# Shaping an antibody Fv against a WYL domain protein

The target was a WYL domain-containing protein from Halalkalibacter, possibly just one domain of it: MEQLLKNSIKEKRMLEMIYQAADGSLSQRIVRIKTFNELHVVAYCYERKGFRMFRLDRILSVQYVRGNREKQVY

The starting binder was an antibody Fv with these heavy and light variable domains: VH: EVQLVESGGGLVQPGGSLRLSCAASGYTISNFFTHWVRQAPGKGLEWVGYNLHQIGKTNYNEKFKGRFTISSDKSKNTAYLQMNSLRAEDTAVYYCSRIYEDNEFDYWGQGTLVTVSS VL: DIQMTQSPSSLSASVGDRVTITCRASQAISSYLAWYQQKPGKAPKLLIYSASSLQTGVPSRFSGSGSGTDFTLTISSLQPEDFATYYCQEGYGYPRTFGQGTKVEIK

The site lay largely on the target's strands, where Val42, Phe51 and Met53 offered nonpolar surface near Thr35 and His40. Its charged residues included Glu47 and Arg48 in a helix, Lys49, Arg52 and Arg55 on strands, and Asp23 in a loop. Below, binder residues carry H: for the heavy chain or L: for the light chain, and target residues have no prefix. Numbering runs sequentially along each chain and follows no antibody scheme.

At the start, H:Leu52, H:Gln54 and H:Ile55 of CDR-H2 rested on the strands, while CDR-H3 reached Tyr19 and Arg55. The light chain gathered mostly around Arg48. Each variant was made from the best design so far, called the template, and compared with it. Every structure, gain, loss and tie described here is a computational estimate, not a measurement.

Variant 1. The combination of H:Phe32Val, H:Ile55Val, H:Tyr100Arg and L:Tyr32Ile ranked worse than the starting design. In the template, H:Phe32 had grazed Met53, H:Ile55 had leaned on Val42 and Phe51, H:Tyr100 had lain against Arg55, and L:Tyr32 had both packed against and hydrogen-bonded to Arg48. The variant could not be placed reliably on the target, so its contacts were unknown. Shrinking nonpolar side chains and putting an arginine near Arg55 were both plausible costs, but no single mutation could be blamed.

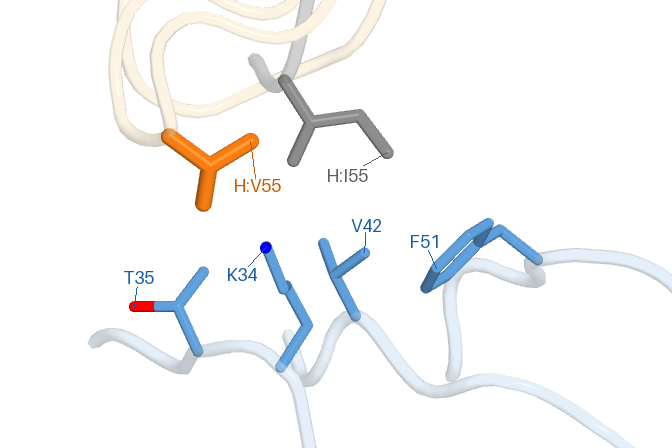
H:Ile55Val beside Lys34, Thr35, Val42 and Phe51, with the old side chain in gray, the new one in orange and target residues in blue. Throughout, dashed lines are the polar contacts of just the one model drawn; some don't hold up in repeat predictions, and the text doesn't count them.

Variant 2. H:Leu52Trp, in CDR-H2, also ranked lower. The leucine had sat against Phe51 and Met53, and with tryptophan there was no dependable model of the complex. Tryptophan is hydrophobic too, but its rigid double ring is much larger and may not have fitted the space.

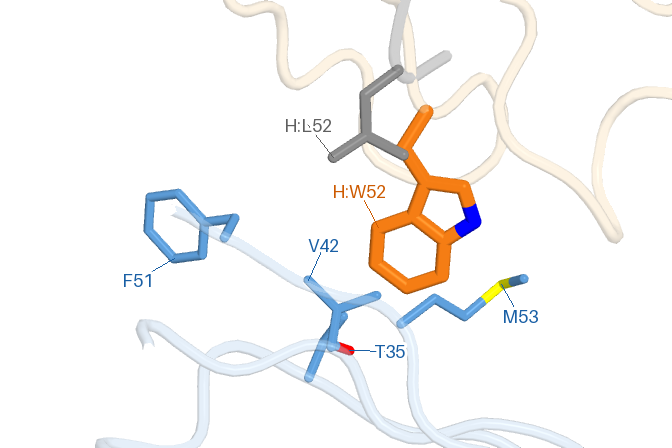
H:Leu52Trp with the target's Thr35, Val42, Phe51 and Met53.

Variant 3. L:Gly93Gln left the ranking about where it was. This CDR-L3 glycine had made no consistent contact with the target, and the variant's placement was too uncertain to show what the glutamine did. The starting design remained the template.

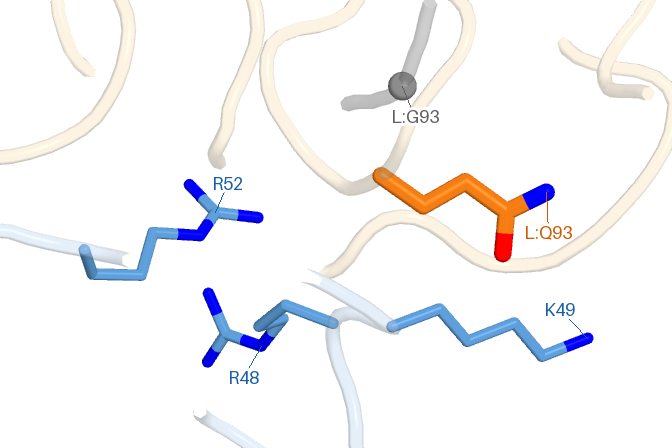
L:Gly93Gln near Arg48, Lys49 and Arg52 of the target.

Variant 4. For H:Asn103Asp, in CDR-H3, the predicted effect was neutral. The asparagine had no lasting contact, and the aspartate only brushed Arg48. A negative charge can complement an arginine, but no salt bridge appeared, which may be why the mutation brought no benefit. It was not kept.

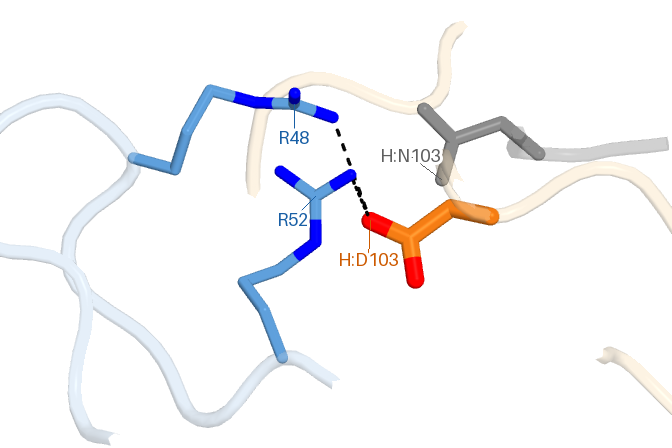
H:Asn103Asp with the target's Arg48 and Arg52.

Variant 5. The predicted effect of L:Ser53Asp was negative. The serine, in CDR-L2, had formed a hydrogen bond with Asp23, and the variant settled into no trustworthy pose. A likely explanation was that a hydroxyl able to donate a hydrogen bond had become a carboxylate, which would repel the target's aspartate.

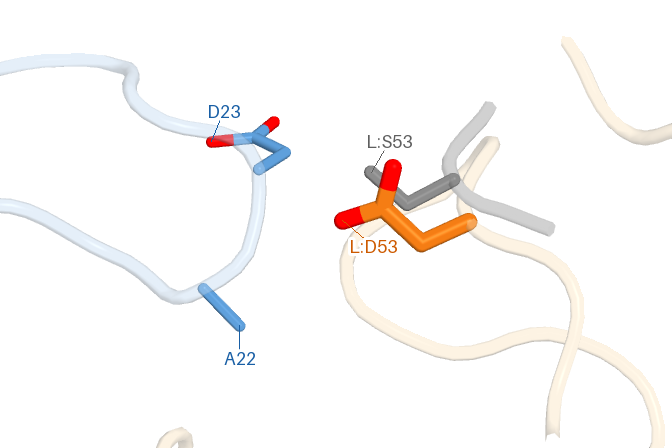
L:Ser53Asp next to Ala22 and Asp23 of the target.

Variant 6. Together, H:Phe32Tyr, L:Tyr32Pro, L:Ser53Gly and L:Arg96Leu ranked below the template. They altered a ring that skimmed Met53, removed the side chains that hydrogen-bonded to Arg48 and Asp23, and took away a positive charge sitting close to Arg48. That last change might have relieved repulsion, while proline and glycine might have disturbed their loops. With the binding geometry unresolved, these possibilities could not be separated.

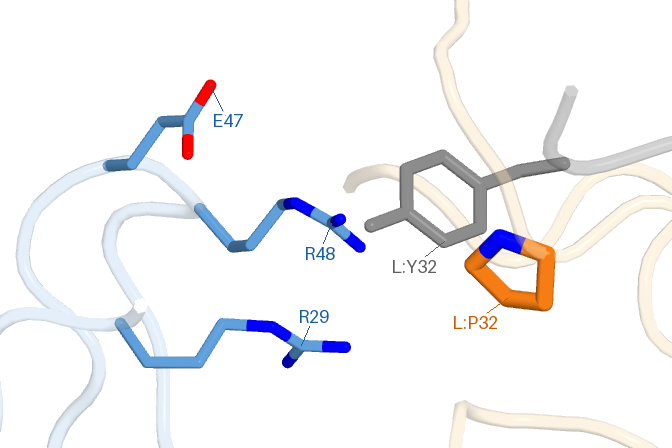
L:Tyr32Pro with the target's Arg29, Glu47 and Arg48.

Variant 7. H:Leu52Gln ranked worse. Once again, replacing the leucine that touched Phe51 and Met53 left the complex poorly defined. Glutamine is close to leucine in size, so polarity was the more likely problem here: an amide gives up favorable contact with water when buried, and a nonpolar surface offers little in return.

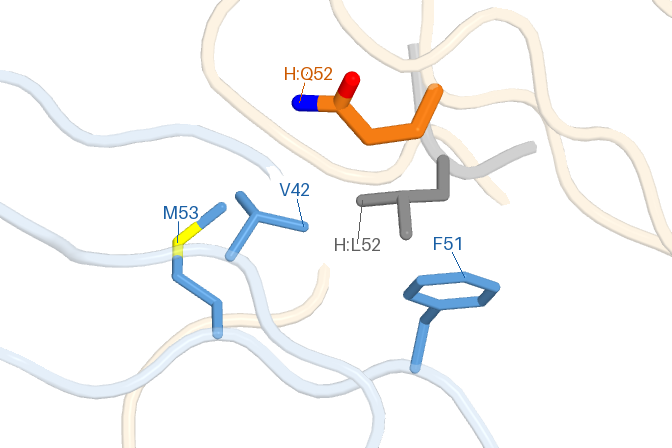
L-shaped or not, the side chains of H:Leu52Gln are drawn with Val42, Phe51 and Met53.

Variant 8. L:Tyr32Ser made no real difference to the ranking. The CDR-L1 tyrosine had given Arg48 both a hydrogen bond and a ring to lie against, and the serine preserved only the hydrogen bond. The ring therefore seemed dispensable in this setting. The template stayed unchanged.

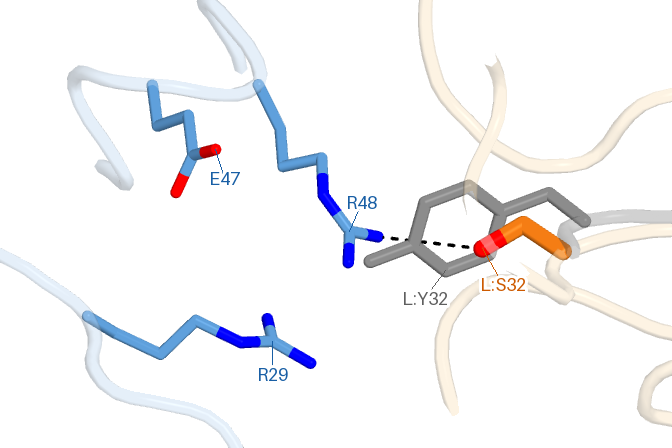
L:Tyr32Ser alongside Arg29, Glu47 and Arg48 of the target.

Variant 9. With H:Lys57Glu, H:Glu101Leu, L:Ser31Lys and L:Tyr94Asp, the design ranked far higher and became the new template. In CDR-H3, H:Glu101 had packed against Tyr19, whereas the leucine lay across Met53, Phe54 and Arg55, a good match for nonpolar surface and the hydrocarbon stem of an arginine. In CDR-L3, L:Tyr94 had made no stable contact, but the aspartate touched Gly50 and formed a salt bridge with Arg52. H:Glu57 reached Phi51's ring region where the lysine had stayed clear, and L:Lys31, like the serine before it, had no regular partner. Elsewhere, H:Tyr100 moved from Arg55 to pack and hydrogen-bond with His40, H:Gln54 lost its own bond to His40, and L:Tyr92 gained one to Glu47. Better nonpolar packing and charge pairing probably both helped, though the gain belonged to the four mutations as a group.

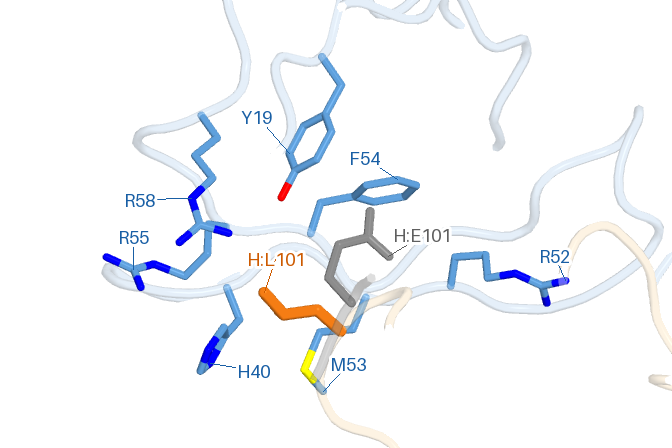
H:Glu101Leu among the target's Tyr19, His40, Arg52, Met53, Phe54, Arg55 and Arg58.

Variant 10. The set H:Asn31Asp, H:Phe33Tyr, H:Leu101Tyr and L:Asp94Asn ranked lower than the new template. H:Asp31 made a backbone hydrogen bond with His40 in place of the asparagine's packing, and H:Tyr33 pressed on Met53, which the phenylalanine had only skimmed. H:Tyr101 retained Met53 and Arg55 but left Phe54, and it engaged His40 while H:Tyr100 lost its hold there. L:Asn94 offered Arg52 a hydrogen bond instead of a salt bridge, and H:Leu52 shifted from Phe51 to Val42. The lost charge pair and the displaced tyrosine may have outweighed the new contacts, although neither was tested alone. None of these mutations was carried forward.

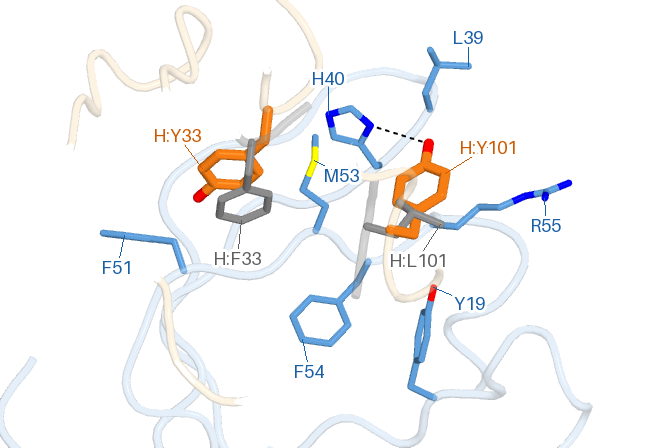
H:Leu101Tyr and H:Phe33Tyr with Tyr19, Leu39, His40, Phe51, Met53, Phe54 and Arg55.

Variant 11. L:Gly93Gln, tried again on the current template, ranked better and was kept. Here the glycine had made a backbone hydrogen bond with Arg52. The glutamine instead hydrogen-bonded to the backbone of Glu47 and stretched along Arg48 and Lys49, a role suited to a long side chain with a polar tip. H:Leu52 also picked up Val42, and H:Ile55 reached Thr35. Since the same mutation had been neutral in variant 3, its value apparently depended on the intervening changes, perhaps on the neighboring L:Asp94 holding the loop against the target.

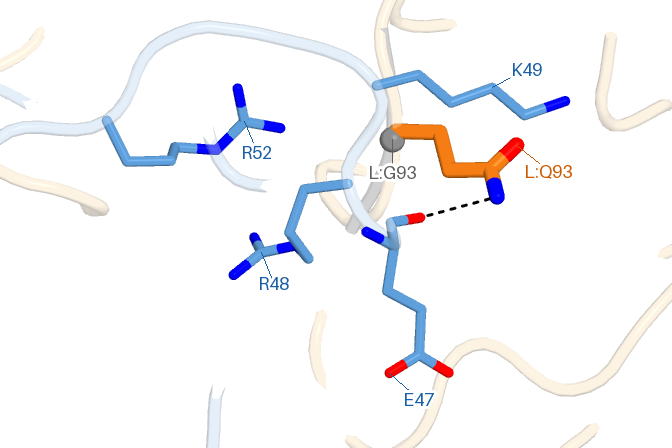
L:Gly93Gln with the target's Glu47, Arg48, Lys49 and Arg52.

Variant 12. L:Tyr32Phe ranked level with the template and was not adopted. By now the tyrosine was hydrogen-bonded to Arg29 while packing against Arg48, and phenylalanine kept only the packing. Alongside the earlier serine result, this suggested that the position could spare either its ring or its hydroxyl, though the two tests used different templates.

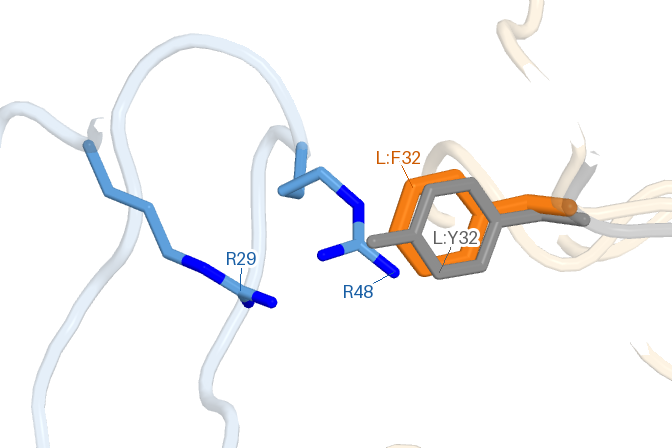
L:Tyr32Phe near Arg29 and Arg48 of the target.

Variant 13. The predicted effect of L:Gln93Arg was negligible. Arginine preserved the glutamine's hydrogen bond to the Glu47 backbone and its packing along Arg48 and Lys49. It added a salt bridge with Glu47, but also brought a positive charge close to Lys49. Nearby, L:Gly91 and L:Tyr92 lost their backbone hydrogen bonds with Arg48, while L:Tyr32 gained a bond to that residue and L:Asp94 touched Gly50. The gains and losses seemed to cancel, and glutamine stayed.

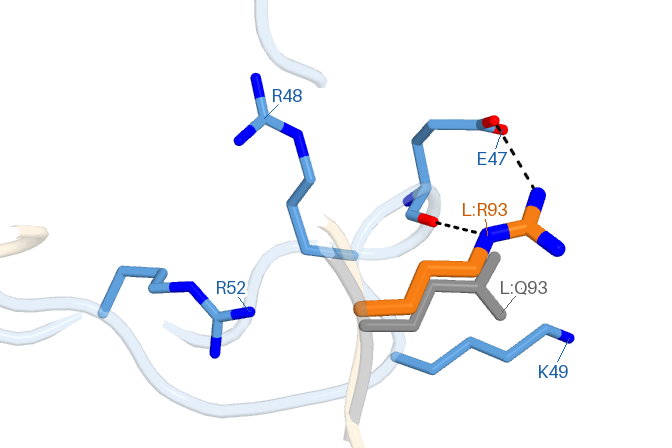
L:Gln93Arg beside Glu47, Arg48, Lys49 and Arg52 of the target.

Variant 14. H:Leu52Val ranked higher, making it the next template. The leucine had touched Val42 and Phe51, whereas the valine touched only Phe51. Its neighbors, however, gained packing: H:Phe33 on Met53, H:Tyr50 on Phe51 and H:Gln54 on Val42. In exchange, H:Ile55 left Val42, H:Glu57 lost a salt bridge with Lys34, and L:Gly91 lost its backbone bond with Arg48. A smaller nonpolar residue may have let the surrounding side chains settle closer, a reading consistent with the lower ranks of bulky tryptophan and polar glutamine on the starting design.

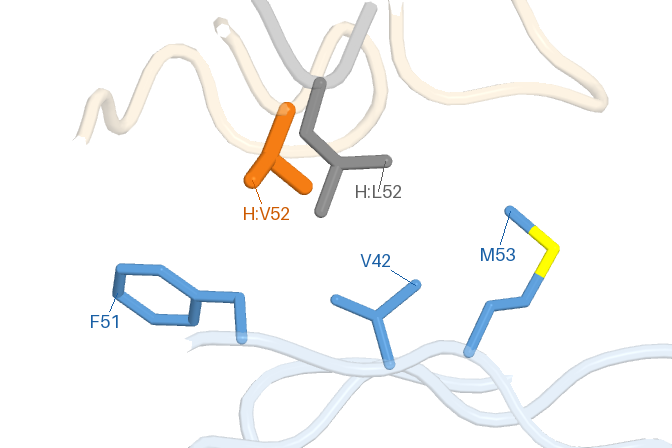
H:Leu52Val with the target's Val42, Phe51 and Met53.

Variant 15. H:Gln54Leu ranked neither better nor worse. The glutamine had rested on Val42, and the leucine covered Thr35 as well. H:Ile55 regained Val42, but H:Tyr100 slipped off Met53. Extra packing in CDR-H2 may have been offset by that loss in CDR-H3, and the mutation was dropped.

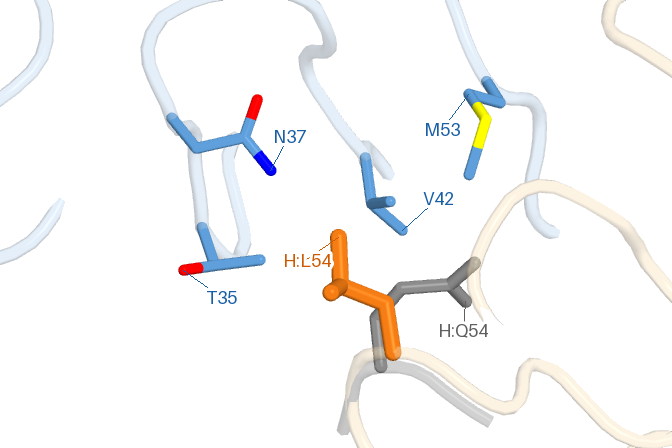
H:Gln54Leu near Thr35, Asn37, Val42 and Met53 of the target.

Variant 16. With H:Asn31Ser, the ranking was essentially unchanged. Both side chains made only glancing contact with His40 and Met53, so this CDR-H1 position probably contributed little with either small polar residue. The asparagine was retained.

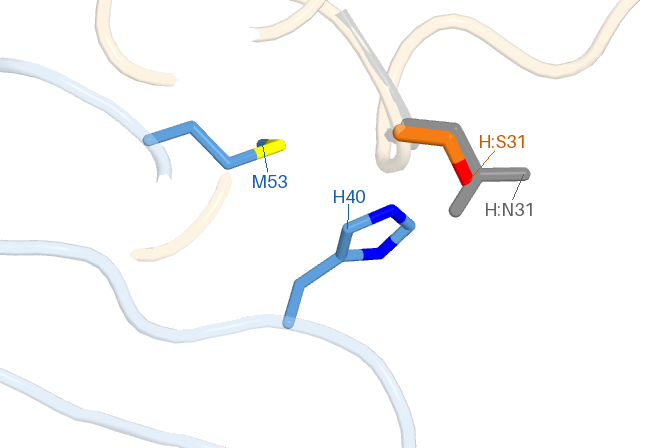
H:Asn31Ser with the target's His40 and Met53.

The best design overall was variant 14, which ranked far above the start and had a confidently predicted interface. It carried H:Leu52Val, H:Lys57Glu, H:Glu101Leu, L:Ser31Lys, L:Gly93Gln and L:Tyr94Asp.

Its sequence was: VH: EVQLVESGGGLVQPGGSLRLSCAASGYTISNFFTHWVRQAPGKGLEWVGYNVHQIGETNYNEKFKGRFTISSDKSKNTAYLQMNSLRAEDTAVYYCSRIYLDNEFDYWGQGTLVTVSS VL: DIQMTQSPSSLSASVGDRVTITCRASQAISKYLAWYQQKPGKAPKLLIYSASSLQTGVPSRFSGSGSGTDFTLTISSLQPEDFATYYCQEGYQDPRTFGQGTKVEIK

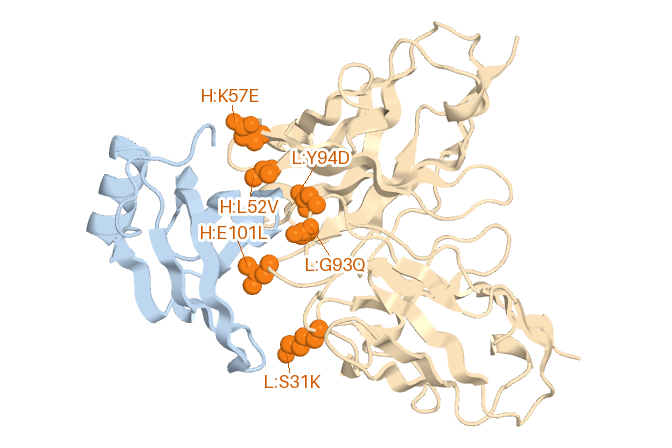
The whole final complex, with the target in pale blue, the binder in pale orange and side chains that differ from the start as orange spheres.

On the heavy chain, the predictions favored close nonpolar packing over Phe51 and Met53. A compact hydrophobic residue suited H:52, with H:Phe33, H:Tyr50 and H:Ile55 joining it on Phe51. H:Leu101 covered Met53, Phe54 and Arg55, and H:Tyr100 supplied a ring and a hydrogen bond for His40.

Around the charged residues, the favored design paired L:Asp94 with Arg52, H:Asp102 with Arg29 and L:Lys31 with Asp23, although none of these salt bridges was tested in isolation. With that aspartate in CDR-L3, a long polar side chain at L:93, glutamine or arginine, suited the stretch from Glu47 to Lys49. There was some freedom at L:32, H:31, H:54 and H:103.

The predictions argued against a bulky or polar residue at H:52 and an acidic one at L:53, near Asp23. More tentatively, they discouraged enlarging H:Leu101 or neutralizing L:Asp94, changes seen only in combination. Added contacts did not guarantee a higher rank, so the mutations to favor were those that fitted the target while letting their neighbors fit too.